The target is transcription factor AP-2 from Strongyloidea, a group of nematodes, and the sequence used here may be just one domain of the protein. The site is a helical surface formed mainly by the end of its chain, and the binder is a minibinder of 63 residues.

Target sequence: MRCFPEEATQLGRDMHTLVQQHYPVRPLIDMAARKSVSHPEERRRDLLGAIRILDELNGMFNELQTPLPVRIQNNVPIHNELEVGMNHFNLITHTFGPINQSTWCNAFLNYAKMSLAMYQNRMEPNNPQVVIYLYRNLLLFLLTS

Starting binder: DDLVELVEELFRLVPKSPSSKTRSVSVKELISVAARVSGADRDEKERALRGAIRPVRKALKKS

Here is the predicted structure of the unmutated complex.
Amino acid sequence: MRCFPEEATQLGRDMHTLVQQHYPVRPLIDMAARKSVSHPEERRRDLLGAIRILDELNGMFNELQTPLPVRIQNNVPIHNELEVGMNHFNLITHTFGPINQSTWCNAFLNYAKMSLAMYQNRMEPNNPQVVIYLYRNLLLFLLTS
Amino acid sequence: DDLVELVEELFRLVPKSPSSKTRSVSVKELISVAARVSGADRDEKERALRGAIRPVRKALKKS
Repeated sequence: MRCFPEEATQLGRDMHTLVQQHYPVRPLIDMAARKSVSHPEERRRDLLGAIRILDELNGMFNELQTPLPVRIQNNVPIHNELEVGMNHFNLITHTFGPINQSTWCNAFLNYAKMSLAMYQNRMEPNNPQVVIYLYRNLLLFLLTS
Repeated sequence: DDLVELVEELFRLVPKSPSSKTRSVSVKELISVAARVSGADRDEKERALRGAIRPVRKALKKS
């Protein structure tokens, strides 16, 4: 059975909403905290690095969702291999692929940002300025993702 | 977005001083709001944010 592009797009949007509303980020953080044997400073550094990489990927995914109209005008091949590959992936998945990619990137950003804020609050309770900043950043992210 | 304005209002209420008891209460509200907002629909997000703003604002007025 063939899936029409608009059906795949709606499935992707529904999945995004379901992950955003129901994926158990907080219980995962709690489980990770119980299992962690990493040095406290190493954990903070790992979370900052994870956020940096996920933010980079999220930004690129958002830019790559825009079609390239110049190809039609000039009949010249696109030399950006990433854009060509993502356009192809988008076409063969009827838009579901890139939507789903952003969905999980946002879920993992939520995990990493919340983990960092909770970790900072636990490890440096006498320095609330950083904790307040991290929770503001997390809240703004949760509202826009 | 109206929700973003609610977050900015909440953040403006949080005192910048490191040792304030009001800031300690504000940090607890931020933690609670973040937990409620994660995995919530728009109406629940709005309720969580408004539910945090009103108690903090009243405490700051010291009435």

Every structure and outcome here comes from computation, with nothing measured. All mutations are in the binder, and each variant is compared with the parent sequence, the best design up to that point.

## Variant 1: position 12

Problem: Binder Arg12, in helix 1, has no lasting contact with the target. What does Arg12→Glu do?

Solution: It is predicted to be helpful and joins the parent sequence. Glu12 makes no lasting contact either, so contacts do not explain the gain. The charge reversal may act indirectly.

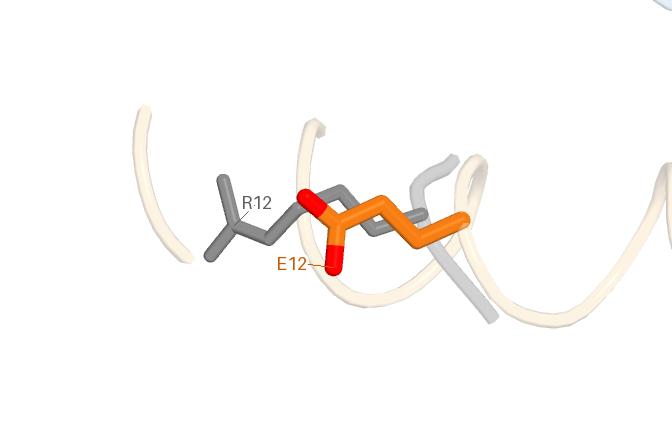
Arg12→Glu, with the old side chain gray and the new one orange; target residues, blue in the close-ups, are too distant to appear here. The close-ups each come from a single predicted structure, whose polar contacts are dashed; the text follows the consensus of the predictions, so the two can differ.

## Variant 2: positions 8 and 34

Problem: Binder Glu8, in helix 1, forms a salt bridge with target Arg136, and Ala34, in helix 2, rests on target Tyr135. How do Glu8→Gln and Ala34→Asn fare together?

Solution: The variant ranks far lower, with no reliable placement on the target. Losing a charge or putting a polar amide into a hydrophobic contact could each be responsible.

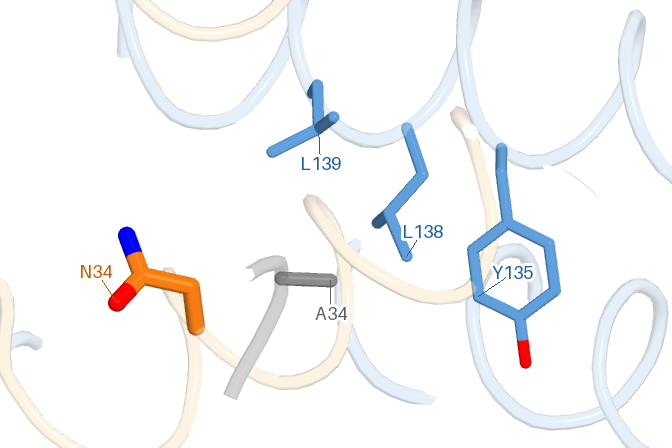
Ala34→Asn near target Tyr135, Leu138 and Leu139, with the variant overlaid on the parent's pose.

## Variant 3: position 7

Problem: Binder Val7, in helix 1, lies against target Leu140 and Leu143. What follows from Val7→Ala?

Solution: It comes out ahead in the prediction and is kept. Ala7 only grazes Leu143, while binder Phe11 trades target Ile132 for Leu140. Binder Pro18 now meets Ile132, Ser17 hydrogen-bonds to target Gln129, and the Glu8 salt bridge disappears. The smaller side chain may let its neighbors settle more closely.

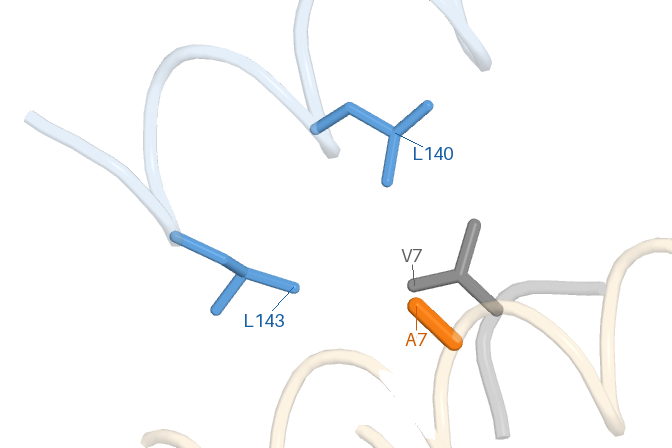
Val7→Ala beside target Leu140 and Leu143.

## Variant 4: positions 31 and 49

Problem: Binder Ile31, in helix 2, touches target Tyr135, and Leu49, in helix 3, touches target Leu143. What happens with Ile31→Arg and Leu49→Arg?

Solution: The calculation strongly disfavors the pair and finds no dependable binding arrangement. Charged groups probably suit these hydrophobic contacts poorly, though this variant cannot divide the blame.

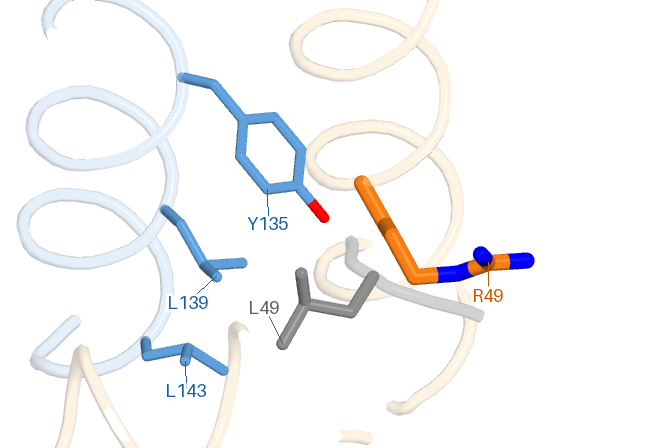
Leu49→Arg with target Tyr135, Leu139 and Leu143.

## Variant 5: positions 31 and 40

Problem: Binder Ile31 sits on target Tyr135, while loop residue Ala40 brushes target Gln20 and Gln21. How do Ile31→Leu and Ala40→Thr compare with the parent sequence?

Solution: They come out far behind in the prediction. Leu31 still meets Tyr135 and Thr40 forms a backbone-to-backbone hydrogen bond with Gln21, but binder Lys45 stops packing against target Leu143. Either change in shape could disturb the fit.

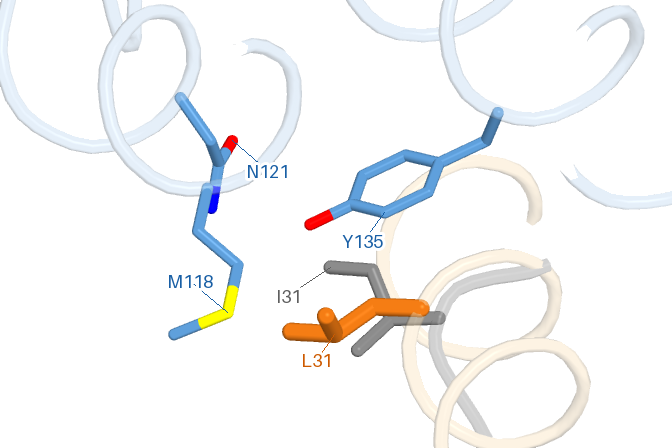
Ile31→Leu with target Met118, Asn121 and Tyr135.

## Variant 6: position 4

Problem: Binder Val4, in helix 1, just reaches target Leu140 and Thr144. What is the effect of Val4→Ile?

Solution: It is predicted to be harmless but no real gain, so the parent sequence stays. Ile4 packs against target Leu143 and Thr144, while binder Ser17 loses its hydrogen bond to target Gln129. The changes may offset each other.

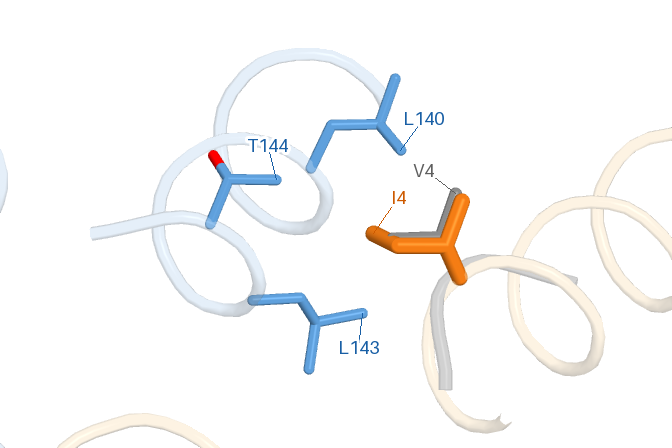
Val4→Ile beside target Leu140, Leu143 and Thr144.

## Variant 7: position 3

Problem: Binder Leu3, in helix 1, leans on target Leu143. How does Leu3→Lys fare?

Solution: It is predicted to weaken binding greatly, and no trustworthy pose emerges. Lysine's charged tip is probably a poor substitute in a leucine-to-leucine contact.

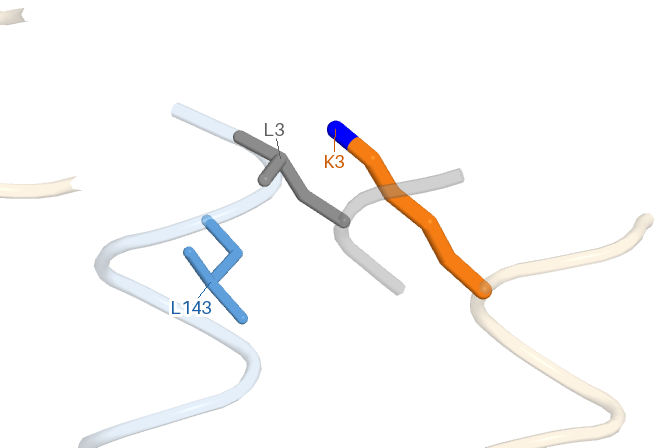
Leu3→Lys near target Leu143, with the variant overlaid on the parent's pose.

## Variant 8: position 33

Problem: Binder Val33, in helix 2, contacts target Leu139. What comes of Val33→Ala?

Solution: The variant ranks much lower, and the model cannot place it with confidence. Alanine likely leaves a gap where valine helps cover Leu139.

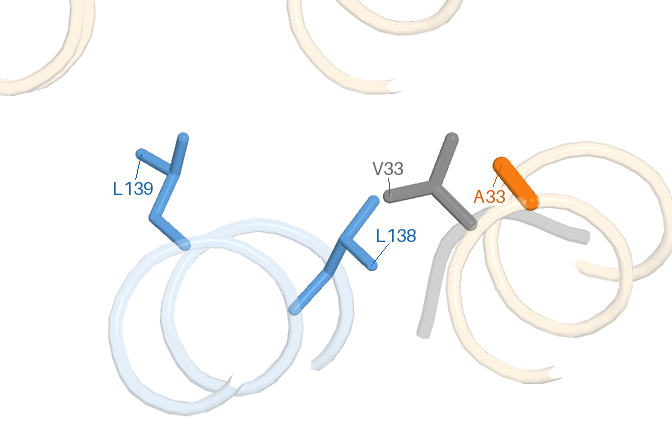
Val33→Ala beside target Leu138 and Leu139.

## Variant 9: position 31

Problem: Binder Ile31 packs against target Tyr135. What does Ile31→Arg do alone?

Solution: It is predicted to be very harmful. Arg31 both contacts Tyr135 and hydrogen-bonds to it, and binder Lys16 gains a backbone hydrogen bond to target Gln129, but Pro18 leaves target Ile132. The new bonds apparently cannot replace isoleucine's compact hydrophobic fit.

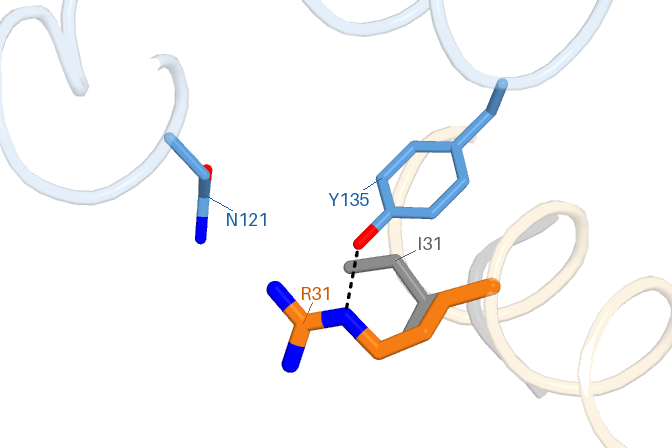
Ile31→Arg with target Asn121 and Tyr135.

## Variant 10: position 23

Problem: Binder Arg23, in helix 2, rests against target Pro128. How does Arg23→Gln rank?

Solution: It ranks about level with the parent sequence, which is retained. Gln23 keeps the Pro128 contact, suggesting that it needs no charge. Binder Ser17 and Pro18 lose their contacts with target Gln129 and Ile132 at little apparent cost.

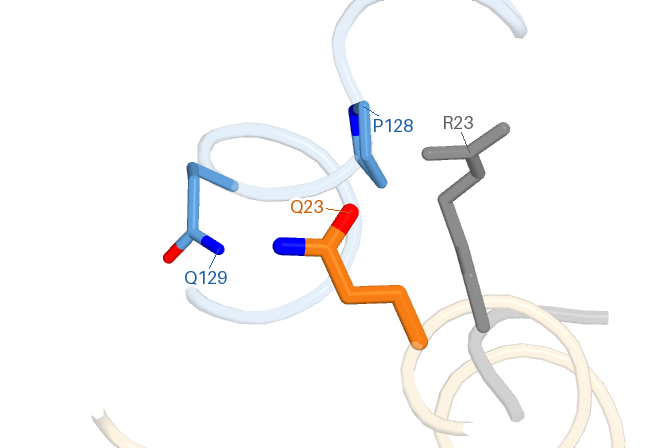
Arg23→Gln near target Pro128 and Gln129.

## Variant 11: position 34

Problem: Binder Ala34 meets target Tyr135 from within helix 2. What follows from Ala34→Pro?

Solution: The variant falls far behind in the prediction and has no convincing pose. Proline cannot donate a backbone hydrogen bond, so it probably distorts this interface helix.

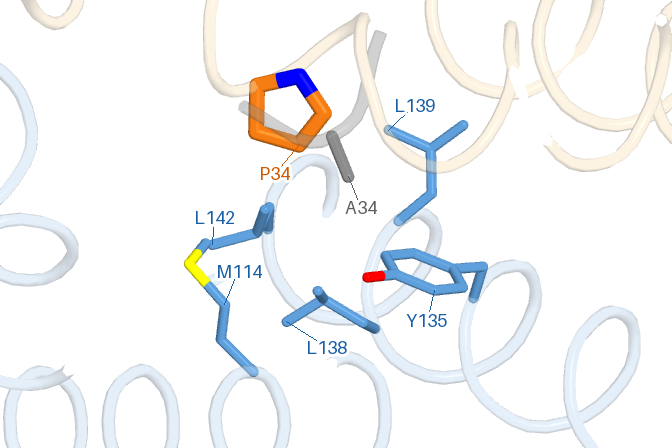
Ala34→Pro among target Met114, Tyr135, Leu138, Leu139 and Leu142, with the variant overlaid on the parent's pose.

## Variant 12: position 40

Problem: Binder Ala40 lightly touches target Gln20 and Gln21 from its loop. What happens with Ala40→Arg?

Solution: It is heavily disfavored by the calculation. Arg40 packs against Gln21 and the binder shifts. Its Glu8 regains the salt bridge to target Arg136 and Ser38 bonds to the Gln20 backbone, but Pro18 and Val27 leave target Ile132. A larger residue here may push the binder out of position.

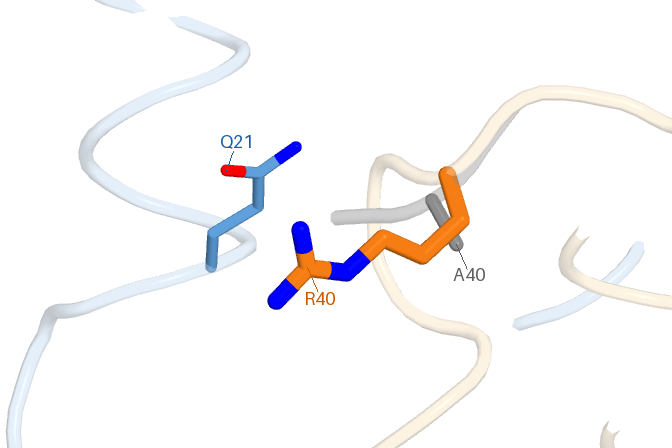
Ala40→Arg beside target Gln21, with the old binder overlaid on the new pose.

## Variant 13: position 37

Problem: Binder Val37, in helix 2, nestles against target Leu139, Leu142 and Leu143. What is the effect of Val37→Leu?

Solution: The calculation predicts much weaker binding. Leu37 touches the same leucines, but binder Ser17, Pro18 and Lys45 lose contacts with target Gln129, Ile132 and Leu143, respectively. The longer side chain may prop the surfaces apart.

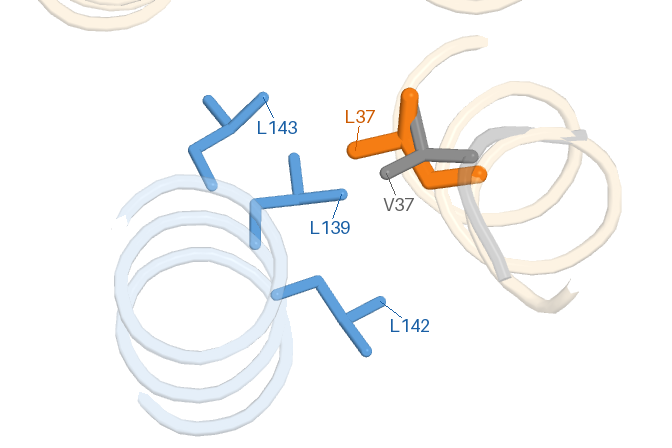
Val37→Leu against target Leu139, Leu142 and Leu143.

## Variant 14: position 11

Problem: Binder Phe11, in helix 1, covers target Arg136, Leu139 and Leu140. How does Phe11→Tyr fare?

Solution: It ranks lower. Tyr11 keeps only Arg136, and although the binder's Glu8 salt bridge returns, its Ser17 and Pro18 contacts go. The added hydroxyl probably fits poorly beside the leucines.

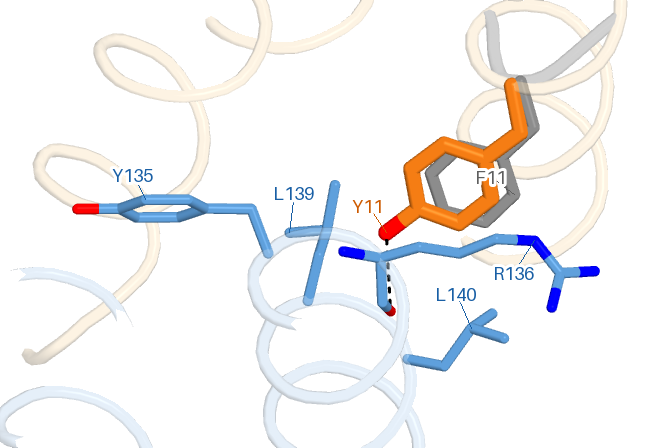
Phe11→Tyr with target Tyr135, Arg136, Leu139 and Leu140.

## Variant 15: positions 27 and 34

Problem: In binder helix 2, Val27 touches target Ile132 and Ala34 touches target Tyr135. What do Val27→Ile and Ala34→Val do together?

Solution: They are predicted to strengthen binding, and both enter the parent sequence. Ile27 extends to target Pro128 and Val131, Val34 adds target Leu138 and Leu139, and binder Lys45 hydrogen-bonds to the backbone of target Leu142. Slightly larger hydrophobic groups seem to fill spare room, though this variant alone cannot assign credit.

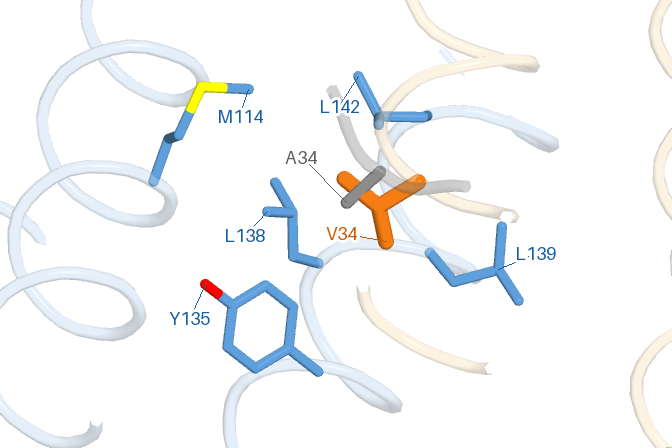
Ala34→Val among target Met114, Tyr135, Leu138, Leu139 and Leu142.

## Variant 16: positions 4 and 27

Problem: Binder Val4 grazes target Thr144, and Ile27 spans target Pro128, Val131 and Ile132. What comes of Val4→Ile with Ile27→Val?

Solution: The prediction is essentially unchanged, and neither is kept. Ile4 meets target Leu143 and Thr144, while Val27 gives up Pro128. Since Val4→Ile is neutral alone in variant 6, this suggests that Val34 supplies much of the gain in variant 15.

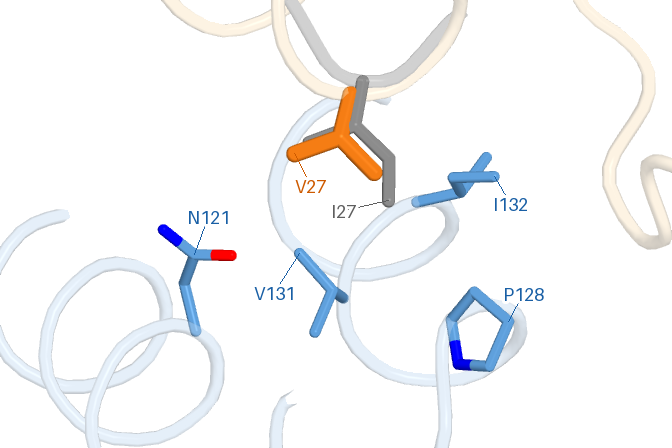
Ile27→Val with target Asn121, Pro128, Val131 and Ile132.

## Variant 17: positions 16 and 23

Problem: Binder loop residue Lys16 skims target Gln129, Ile132 and Arg136, and Arg23 contacts target Pro128. How do Lys16→Asn and Arg23→Gln rank?

Solution: They are predicted to be neutral, leaving the parent sequence in place. Asn16 skims the same residues plus target Tyr133, Gln23 holds Pro128, and binder Val14 gains a backbone hydrogen bond to Arg136. Neither positive charge seems essential.

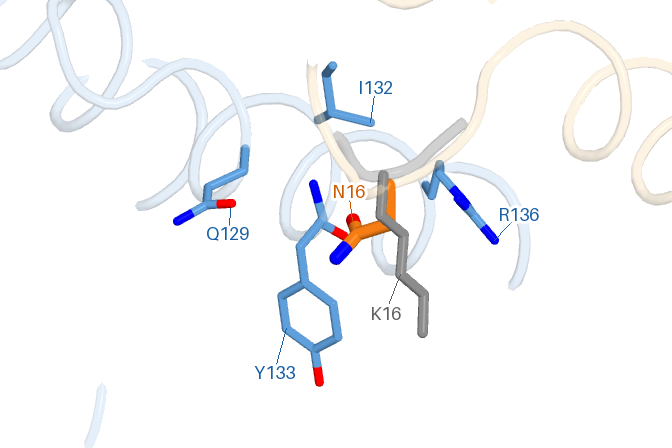
Lys16→Asn near target Gln129, Ile132, Tyr133 and Arg136.

## Variant 18: positions 31 and 34

Problem: Binder Ile31 sits on target Tyr135, and Val34 on target Tyr135, Leu138 and Leu139. What follows from Ile31→Leu and Val34→Trp?

Solution: The pair ranks far lower. The binder shifts, with Leu31 moving to target Met114. Trp34 contacts target Arg26, Met114, Leu138 and Leu142 and hydrogen-bonds to target Asn110, while binder Leu3, Phe11 and Ile27 lose target Leu143, Leu140 and Pro128, respectively. Tryptophan may be too bulky, but Leu31, also present in variant 5, could contribute.

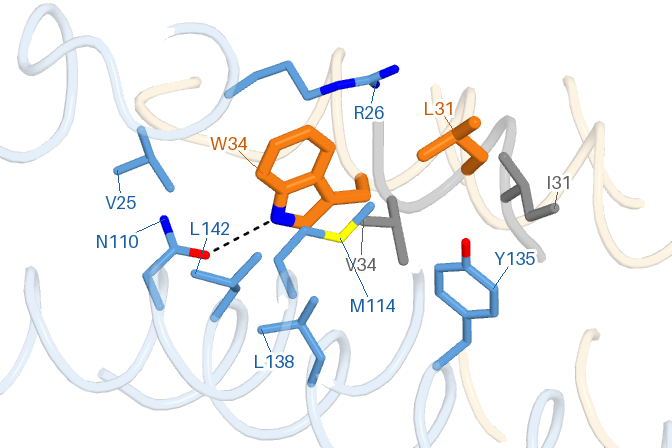
Val34→Trp and Ile31→Leu with target Val25, Arg26, Asn110, Met114, Tyr135, Leu138 and Leu142.

## The resulting design

The best design is variant 15, carrying Val7→Ala, Arg12→Glu, Val27→Ile and Ala34→Val. It ranks far above the starting binder, and its interface is predicted with confidence.

Final binder: DDLVELAEELFELVPKSPSSKTRSVSIKELISVVARVSGADRDEKERALRGAIRPVRKALKKS

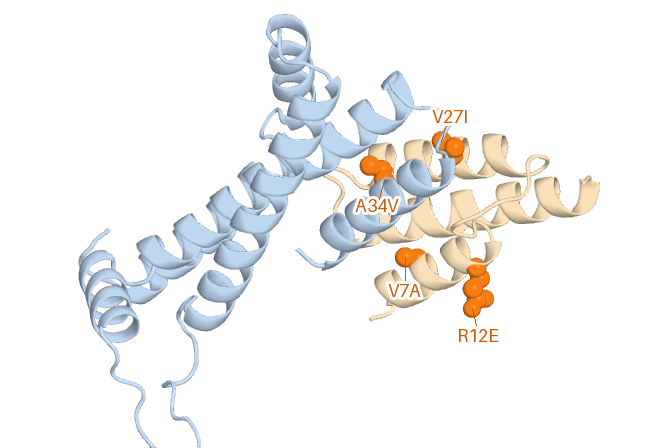
The final complex, with the target pale blue, the binder pale orange and side chains that differ from the start as orange spheres.

## What this target wants

The predictions favor close hydrophobic packing along the target surface from Pro128 to Leu143. Binder helix 2 carries much of it: Ile27 and Leu30 meet target Ile132, Ile31 and Val34 meet Tyr135, and Val33 and Val37 meet Leu139. Binder Phe11 covers target Leu139 and Leu140, while Leu3, Lys45 and Leu49 gather around target Leu143.

Size matters position by position. In the binder, the calculation favors alanine at 7, phenylalanine at 11, isoleucine at 31, valine at 33, 34 and 37, and alanine in the loop at 40. Positions 4, 16, 23 and 27 tolerate the modest swaps tried, and glutamate is preferred to arginine at 12, away from the interface.

The predictions argue against positive charge at binder positions 3 and 31, a hydroxyl on the ring at 11, proline at 34, a smaller residue at 33, and more bulk at 37 or 40. Asparagine or tryptophan at 34 and arginine at 49 are suspect, though tested only in pairs. New hydrogen bonds and salt bridges do not appear to make up for disturbed hydrophobic packing.